# A nanobody against a RelE/ParE family toxin

The target is a bacterial RelE/ParE family toxin from a type II toxin-antitoxin system.

Target sequence: MQWRVAETRKVEKQLRRLPKNIQLIYRGLCDDIEQGGPTPFGWDSRPLKGYEDHYRITLAKKYRVIIHVVSPSIIVVKVAHRKDVYR

Starting nanobody: QVKLQESGGGLVQPGESLTLSCAVSVRTFSKYILGWYRQAPGKQREMVASITRSGRTYYLDSVKGRFTVSRDNTKNTVKLQMNSLKPEDTAIYYCNAVAVRGNGAYHYWGQGTQVTVSS

Structure prediction before any mutation:
């Protein structure tokens, strides 16, 4: 099954405000999601409590990506530091 | 052990084109995010173009529509096509390879190639 990652301009702006290494790690995550789906091997991906078809994925301990699975698309809905991700 | 060797830099007039090429010596080229950075005198090194393992591309805003990054996983090369060159594109251009894991990004760099756009 071939997954497709989609991003909005809002997520692109969120990424640009984050450290450059976090941006690179995120790009690697997107590659791995397209190959392995919403819970790709080697990443800490967990179902988002209270939401169907949503996952929270950890980037380098302190950052989070929230995705919404609309098969075969995976929509990135938020990228932020863990302190900000649920706001 | 990752070795990167740039080629294709030089002196050109405004509006002309150059193609930069980078040969990457690694065991598994397809595992790396590749890209081009540049550094002008007195400025910090900045990302110009990046291409992911799956072929997604990212560009510095000021070069969008003029520059194109591509990769050839058969020849282990990454290229930067630079069209409509401007004096502000003058810089040393560096090839970059990045190994990404969930906990970090690990950078490897070439020696750089000079691009000079004279008026």
């Amino acid at each position: 099954m071939q997954w497709r990652v989609a991003e909005t301009r809002k997520v692109e702006k969120q990424l640009r405000r984050l450290p450059k290494n976090i941006q690179l790690i995120y790009r690697g995550l997107c590659d791995d999601i397209e190959q392995g789906g919403p819970t790709p091997f080697g990443w800490d991906s967990r179902p988002l409590k209270g939401y169907e078809d949503h996952y929270r994925i950890t980037l380098a301990k302190k950052y989070r990506v929230i995705i919404h699975v609309v098969s075969p698309s995976i929509i990135v809905v938020k990228v932020a530091h863990r302190k900000d991700v649920y706001r | 052990q990752v070795k990167l060797q740039e080629s294709g830099g030089g002196l050109v007039q405004p509006g002309e084109s150059l193609t930069l090429s980078c040969a990457v010596s690694v065991r598994t080229f397809s595992k790396y995010i590749l890209g081009w950075y540049r550094q002008a005198p007195g400025k910090q090194r900045e990302m110009v173009a990046s291409i992911t393992r799956s072929g997604r591309t990212y560009y510095l805003d000021s070069v969008k529509g003029r520059f194109t990054v591509s990769r050839d996983n058969t020849k282990n090369t990454v290229k930067l096509q630079m069209n409509s060159l401007k004096p502000e594109d003058t810089a040393i251009y560096y090839c970059n390879a990045v190994a990404v894991r969930g906990n970090g990004a690990y950078h490897y760099w070439g020696q750089g190639t000079q691009v000079t756009v004279s008026s």

Numbering is sequential along each chain, rather than by an antibody scheme. All structures and outcomes are computed, not measured, and real binding may differ.

The starting design sits against a target helix. In CDR1, Ile33 packs on target Arg27, as does Tyr58 of CDR2. Also in CDR2, Thr52, Arg53, Ser54 and Arg56 make polar contacts around target Asp31, Asp32 and Glu34. In CDR3, Val98 and Val100 cover target Leu24, Ile25 and Gly28, while His107 hydrogen-bonds to target Asn21.

Every substitution is in the nanobody, and each variant is built on and compared with the best design so far.

## The CDR3 loop and the CDR2 edge

Problem: Would Asn103Asp make predicted binding worse or better?

Solution: Better, and it is carried forward. Asn103 in CDR3 only grazes target Ile25 and Ala60, and aspartate grazes just Ala60. Some CDR1 and CDR2 contacts also disappear, so the contacts do not explain the gain.

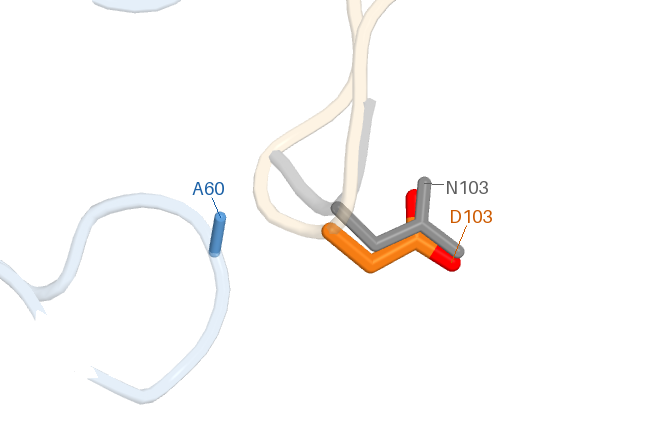
Asn103Asp near target Ala60, with the old side chain gray, the new one orange and target residues blue. Throughout, dashed lines are the polar contacts of just the one model drawn; only those that persist from model to model count as bonds in the text.

Problem: Does Ser54Asp/Arg56Asn hurt predicted binding?

Solution: Yes, badly, and no reliable pose emerges. Ser54 hydrogen-bonds to target Asp31, while Arg56 lies loosely by target Val5 and Glu7. Adding a negative charge and removing a positive one probably suits this acidic surface poorly, though the two effects cannot be separated.

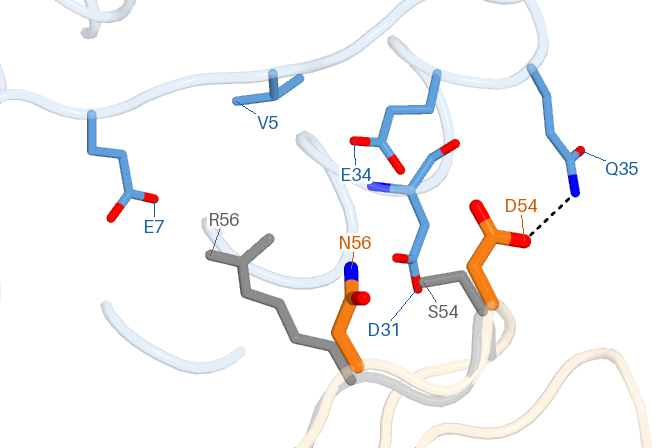
Ser54Asp/Arg56Asn with target Val5, Glu7, Asp31, Glu34 and Gln35.

Problem: How does Gly102Pro affect the computed favourability of binding?

Solution: It rises sharply, and proline is kept. The backbone hydrogen bond to target Ala60 survives, and the new ring packs on target Trp43. Ala105 settles on target Asn21 and Leu24, and Ile33 regains target Arg27. Proline plausibly both adds nonpolar surface and stiffens CDR3 in a useful shape.

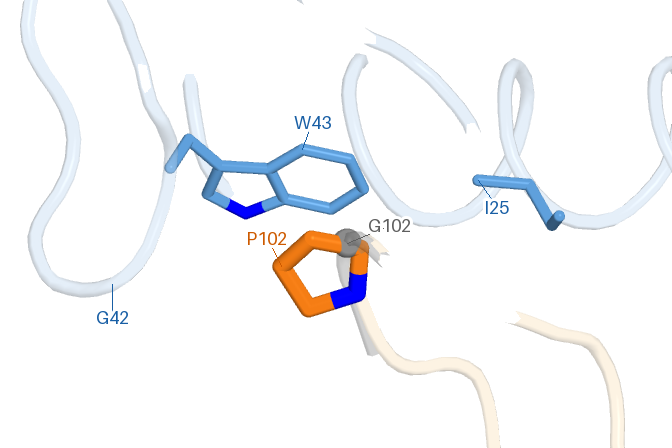
Gly102Pro with target Ile25, Gly42 and Trp43.

## Around target Arg27, Asp31 and Asn21

Problem: Is the Thr52Arg/Tyr58Leu variant predicted to bind more strongly?

Solution: No, more weakly. Both original residues pack on target Arg27. Arginine keeps that contact and adds a salt bridge to target Asp31, but leucine scarcely reaches Arg27. Losing the aromatic ring may outweigh the bridge, or the long arginine may itself fit poorly.

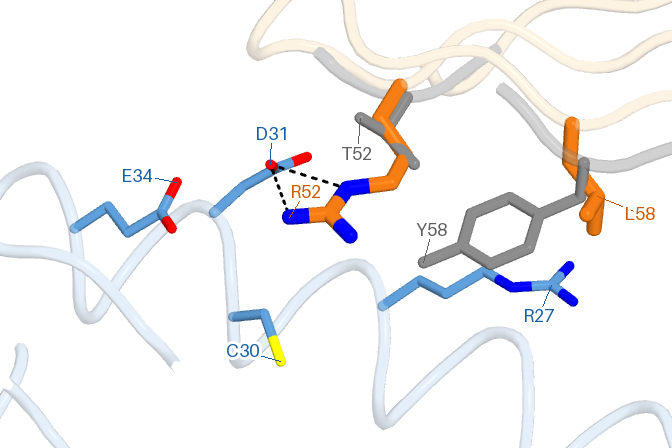
Thr52Arg/Tyr58Leu with target Arg27, Cys30, Asp31 and Glu34.

Problem: Would Arg53Ser be a step backward in the model?

Solution: No, more like standing still, so arginine stays. Serine gives up a salt bridge to target Asp32 and a hydrogen bond to target Gln35. It keeps the backbone bond to target Asp31 and adds another hydrogen bond there, which may compensate.

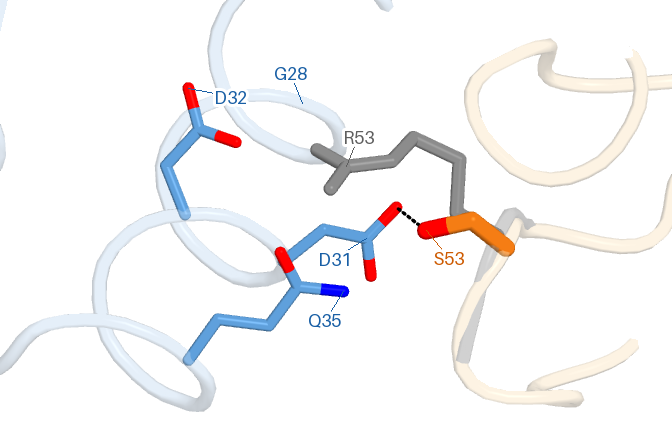
Arg53Ser with target Gly28, Asp31, Asp32 and Gln35.

Problem: Would Ala105Val make predicted binding worse or better?

Solution: Neither, and alanine remains. Alanine packs on target Asn21 and Leu24, valine only on Asn21. This CDR3 position seems to accept a little extra bulk without profiting from it.

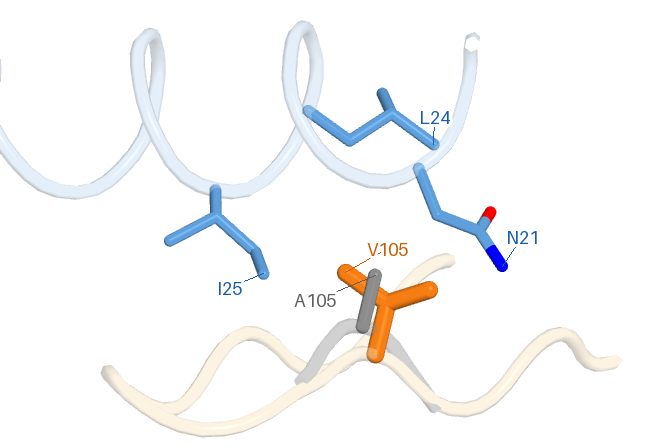
Ala105Val with target Asn21, Leu24 and Ile25.

Problem: Is Tyr58Phe expected to harm binding?

Solution: No, it is essentially neutral, and tyrosine is retained. Either ring packs on target Arg27, suggesting that the hydroxyl adds little. Flat aromatic faces are common partners for arginine.

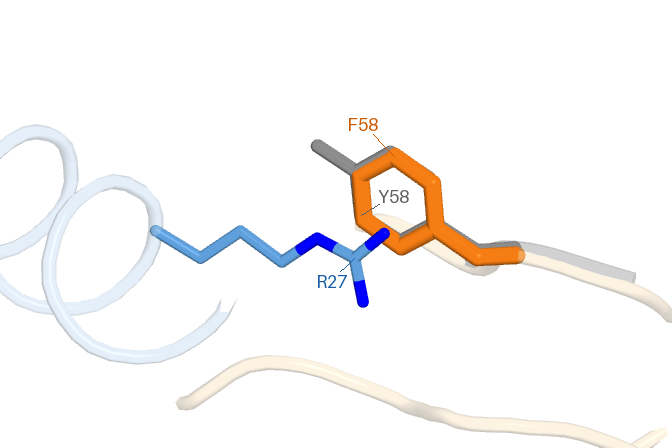
Tyr58Phe beside target Arg27.

## The patch around target Leu24

Problem: What does Val98Ile do to the computed favourability of binding?

Solution: It goes down, so valine stays. Both residues pack on target Leu24, but with isoleucine, Ala105 and His107 lose target Asn21, and Ile33 loses target Arg27. The extra carbon may nudge neighbouring residues out of place.

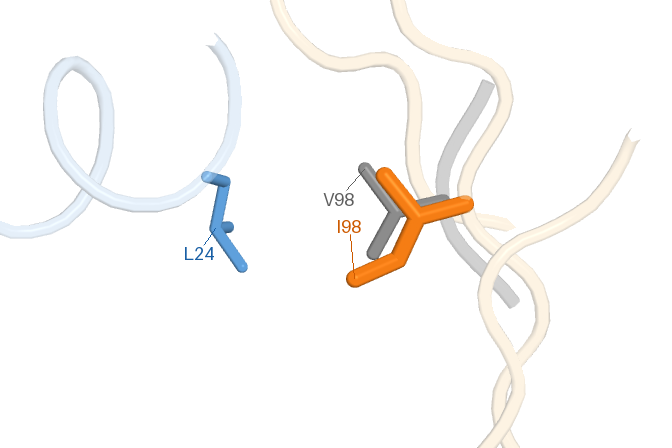
Val98Ile beside target Leu24.

Problem: Is the Val100Thr variant a stronger binder in the model?

Solution: No, it does about as well and is not adopted. Valine packs on target Ile25, Gly28 and Trp43, threonine on target Leu24 and Ile25. Their similar branched shapes may matter more than the difference in polarity.

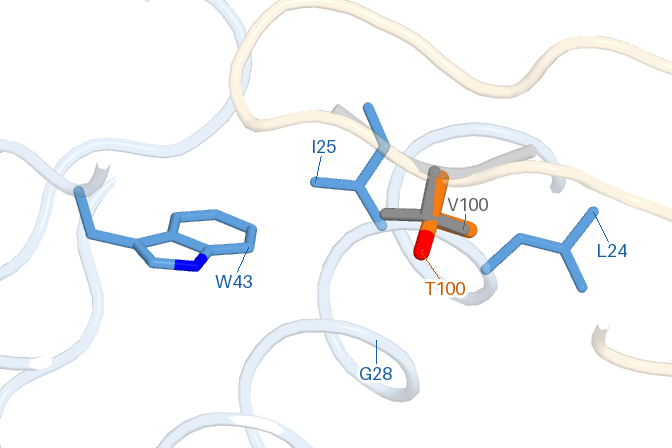
Val100Thr with target Leu24, Ile25, Gly28 and Trp43.

Problem: Would Arg101Asp/Ala105Lys set predicted binding back?

Solution: Yes, severely, leaving no dependable pose. Arg101 only brushes target Ile25 and Trp43, whereas Ala105 rests on target Asn21 and Leu24. A long, charged lysine may not fit there, but the charge reversal at 101 could also be responsible.

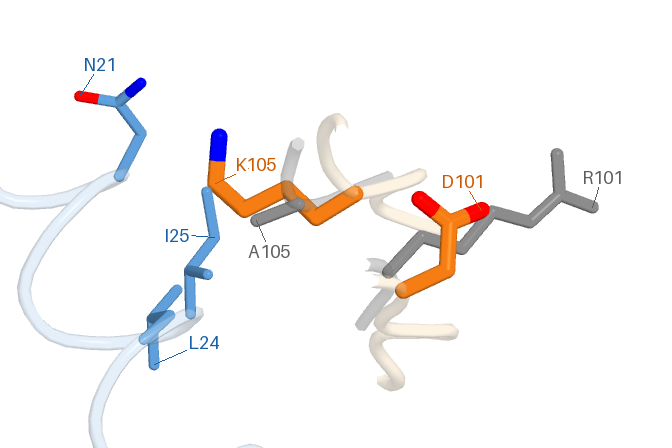
Arg101Asp/Ala105Lys with target Asn21, Leu24 and Ile25.

Problem: Would Ile33Gln weaken or strengthen predicted binding?

Solution: Neither, so it is set aside. Packing on target Arg27 gives way to a hydrogen bond with the backbone of target Leu24, and Val100 loses target Gly28. The trade appears roughly even.

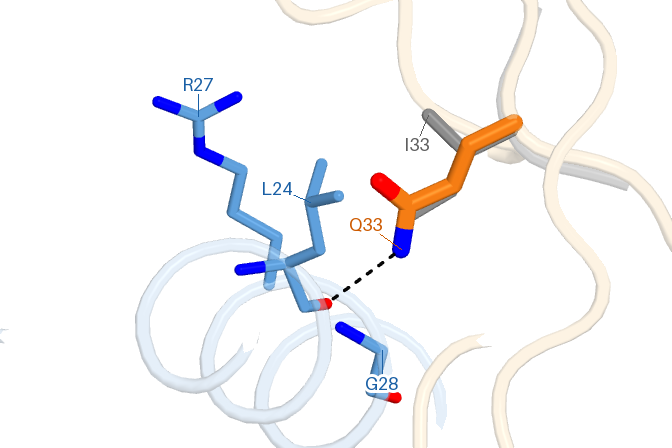
Ile33Gln with target Leu24, Arg27 and Gly28.

Problem: Does Val98Pro hurt modelled binding?

Solution: Yes, greatly. Proline still packs on target Leu24, and CDR2 even gains contacts. However, Val100 loses target Gly28, and Ala105 and His107 lose target Asn21. Proline restricts the backbone and lacks an amide hydrogen, so it may distort the base of CDR3.

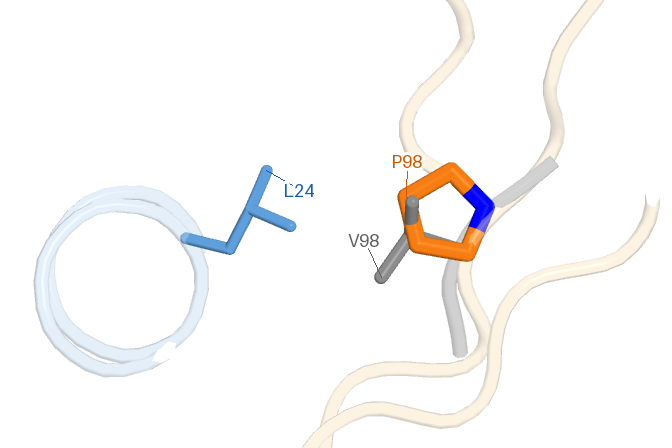
Val98Pro beside target Leu24.

## CDR1 and its neighbouring loops

Problem: How does the computed favourability of binding respond to Ile33Phe/Arg56Lys?

Solution: It goes up, and both substitutions are carried forward. Isoleucine packs only on target Arg27, whereas phenylalanine spans target Leu24, Arg27 and Gly28. Lysine keeps the salt bridge to target Glu34 but drops a bond to the backbone of target Val5. Val98 and Val100 lose some packing. A glycine leaves room on a helix for a ring, which may help, but neither substitution is tested alone.

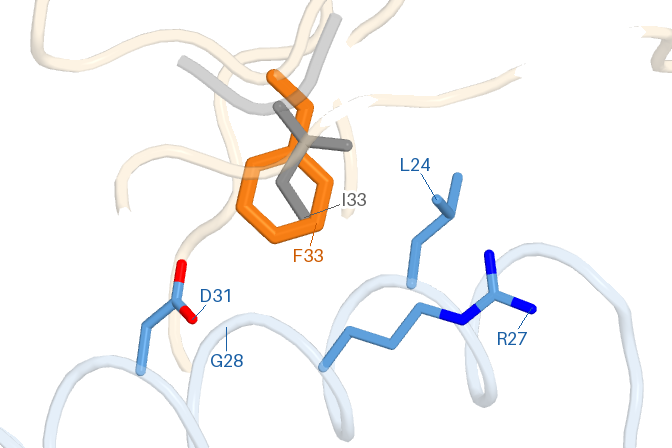
Ile33Phe with target Leu24, Arg27, Gly28 and Asp31.

Problem: Is the Phe33Leu variant expected to bind more tightly?

Solution: No, it is predicted to be weaker, so phenylalanine stays. Leucine merely skims the surface the ring covers. Arg53 gains a salt bridge to target Asp31, but Ser54 loses its backbone bond there and Lys56 loses target Glu34. The broad ring apparently fills this space better.

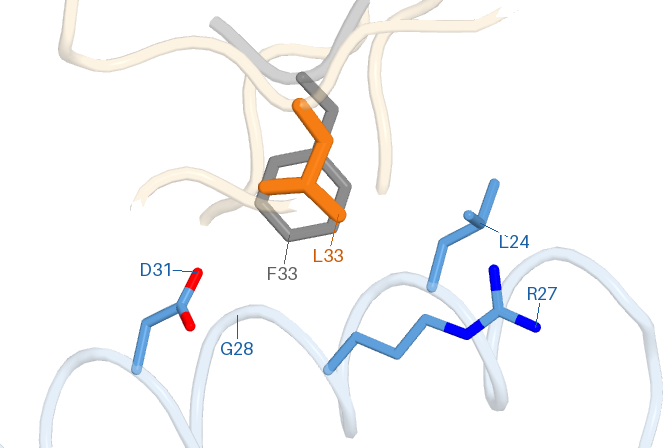
Phe33Leu with target Leu24, Arg27, Gly28 and Asp31.

Problem: Would Ala105His be a step backward for predicted binding?

Solution: Yes, a large one, with no trustworthy pose. Alanine lies against target Asn21 and Leu24. Since valine is tolerated earlier, the space probably admits small side chains but not a ring.

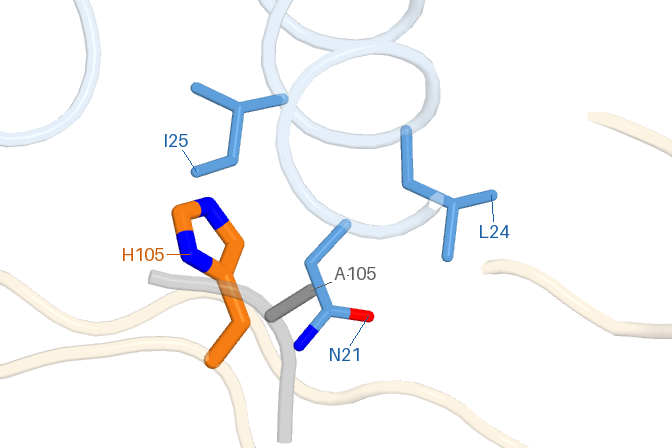
Ala105His, laid onto the earlier design's pose, with target Asn21, Leu24 and Ile25.

Problem: Would Arg53Tyr make modelled binding worse or better?

Solution: Worse, and arginine remains. Tyrosine packs on target Asp31 and keeps the backbone bond to it, but loses the salt bridge to target Asp32 and the bond to the backbone of target Gly28. Serine also lacks that bridge without penalty, so the ring's bulk is a likelier cause than lost charge alone.

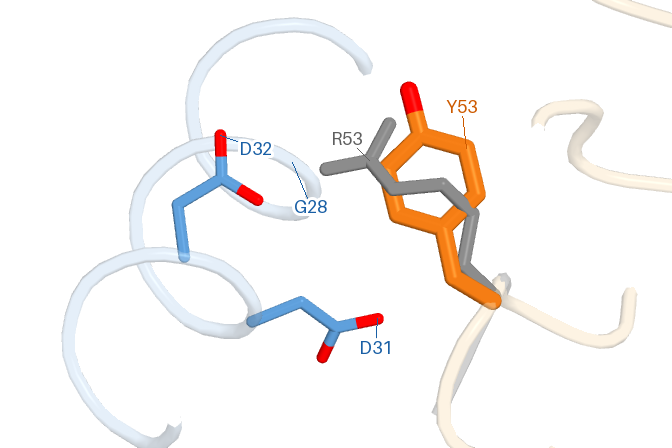
Arg53Tyr with target Gly28, Asp31 and Asp32.

Problem: Does Pro102Gly/Asp103Asn damage predicted binding?

Solution: Yes, heavily, and both reversions are discarded. Glycine keeps the backbone bond to target Ala60 but no longer packs on target Trp43, and Ala105 loses target Asn21. Position 103 makes little contact either way. The result agrees with the earlier separate gains from proline and aspartate.

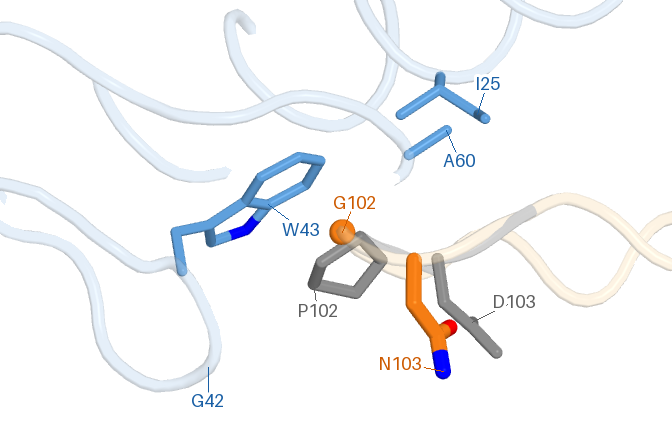
Pro102Gly/Asp103Asn with target Ile25, Gly42, Trp43 and Ala60.

Problem: How does Thr52His/Arg53Tyr affect the computed favourability of binding?

Solution: It falls steeply, and the pair is dropped. Histidine keeps threonine's hydrogen bond to target Asp31 and packs there too, but tyrosine loses arginine's bonds and only grazes target Asp32. Ser54 loses its hydrogen bonds to target Asp31, and Phe33 loses target Leu24. The drop exceeds that of Arg53Tyr alone, suggesting that adjacent rings crowd CDR2.

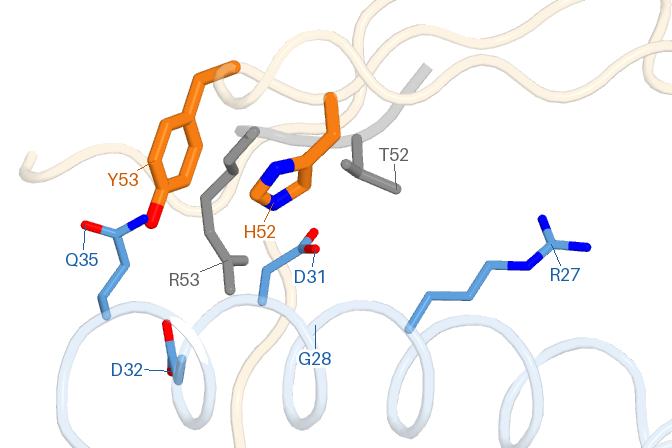
Thr52His/Arg53Tyr with target Arg27, Gly28, Asp31, Asp32 and Gln35.

## The whole interface

The best design overall carries Ile33Phe/Arg56Lys/Gly102Pro/Asn103Asp. It is predicted to bind far better than the start, with a confidently modelled interface.

Final nanobody: QVKLQESGGGLVQPGESLTLSCAVSVRTFSKYFLGWYRQAPGKQREMVASITRSGKTYYLDSVKGRFTVSRDNTKNTVKLQMNSLKPEDTAIYYCNAVAVRPDGAYHYWGQGTQVTVSS

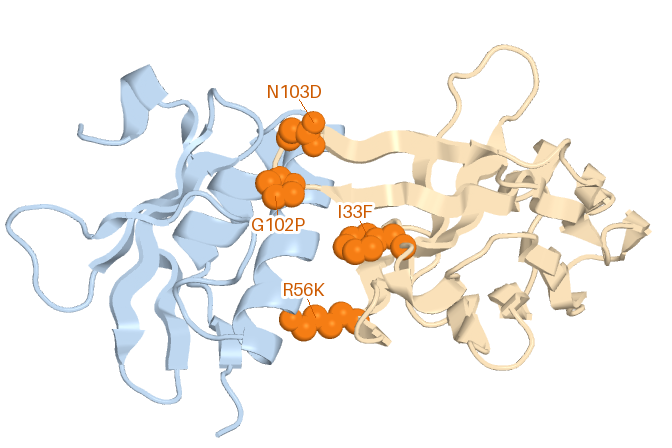
The final complex, with the target pale blue, the nanobody pale orange and side chains that differ from the start as orange spheres.

## What this target wants from a binder

On the target helix, the predictions favor phenylalanine at nanobody position 33, covering target Leu24, Arg27 and Gly28. Either tyrosine or phenylalanine at 58 suits target Arg27.

Facing target Asp31, Asp32 and Glu34, they favor hydrogen-bond donors: small Thr52 and Ser54, arginine or serine at 53, and a positive side chain at 56.

In CDR3, they favor proline at 102 against target Trp43, with its backbone bonded to target Ala60, and aspartate at 103, for reasons the contacts leave unclear. Compact residues suit the rest: valine at 98, valine or threonine at 100, and alanine or valine at 105, with His107 reaching target Asn21.

They disfavor leucine at 33, tyrosine at 53 (especially beside histidine at 52), isoleucine or proline at 98, and histidine at 105. Thr52Arg/Tyr58Leu, Ser54Asp/Arg56Asn and Arg101Asp/Ala105Lys are also disfavored, though only tested as pairs.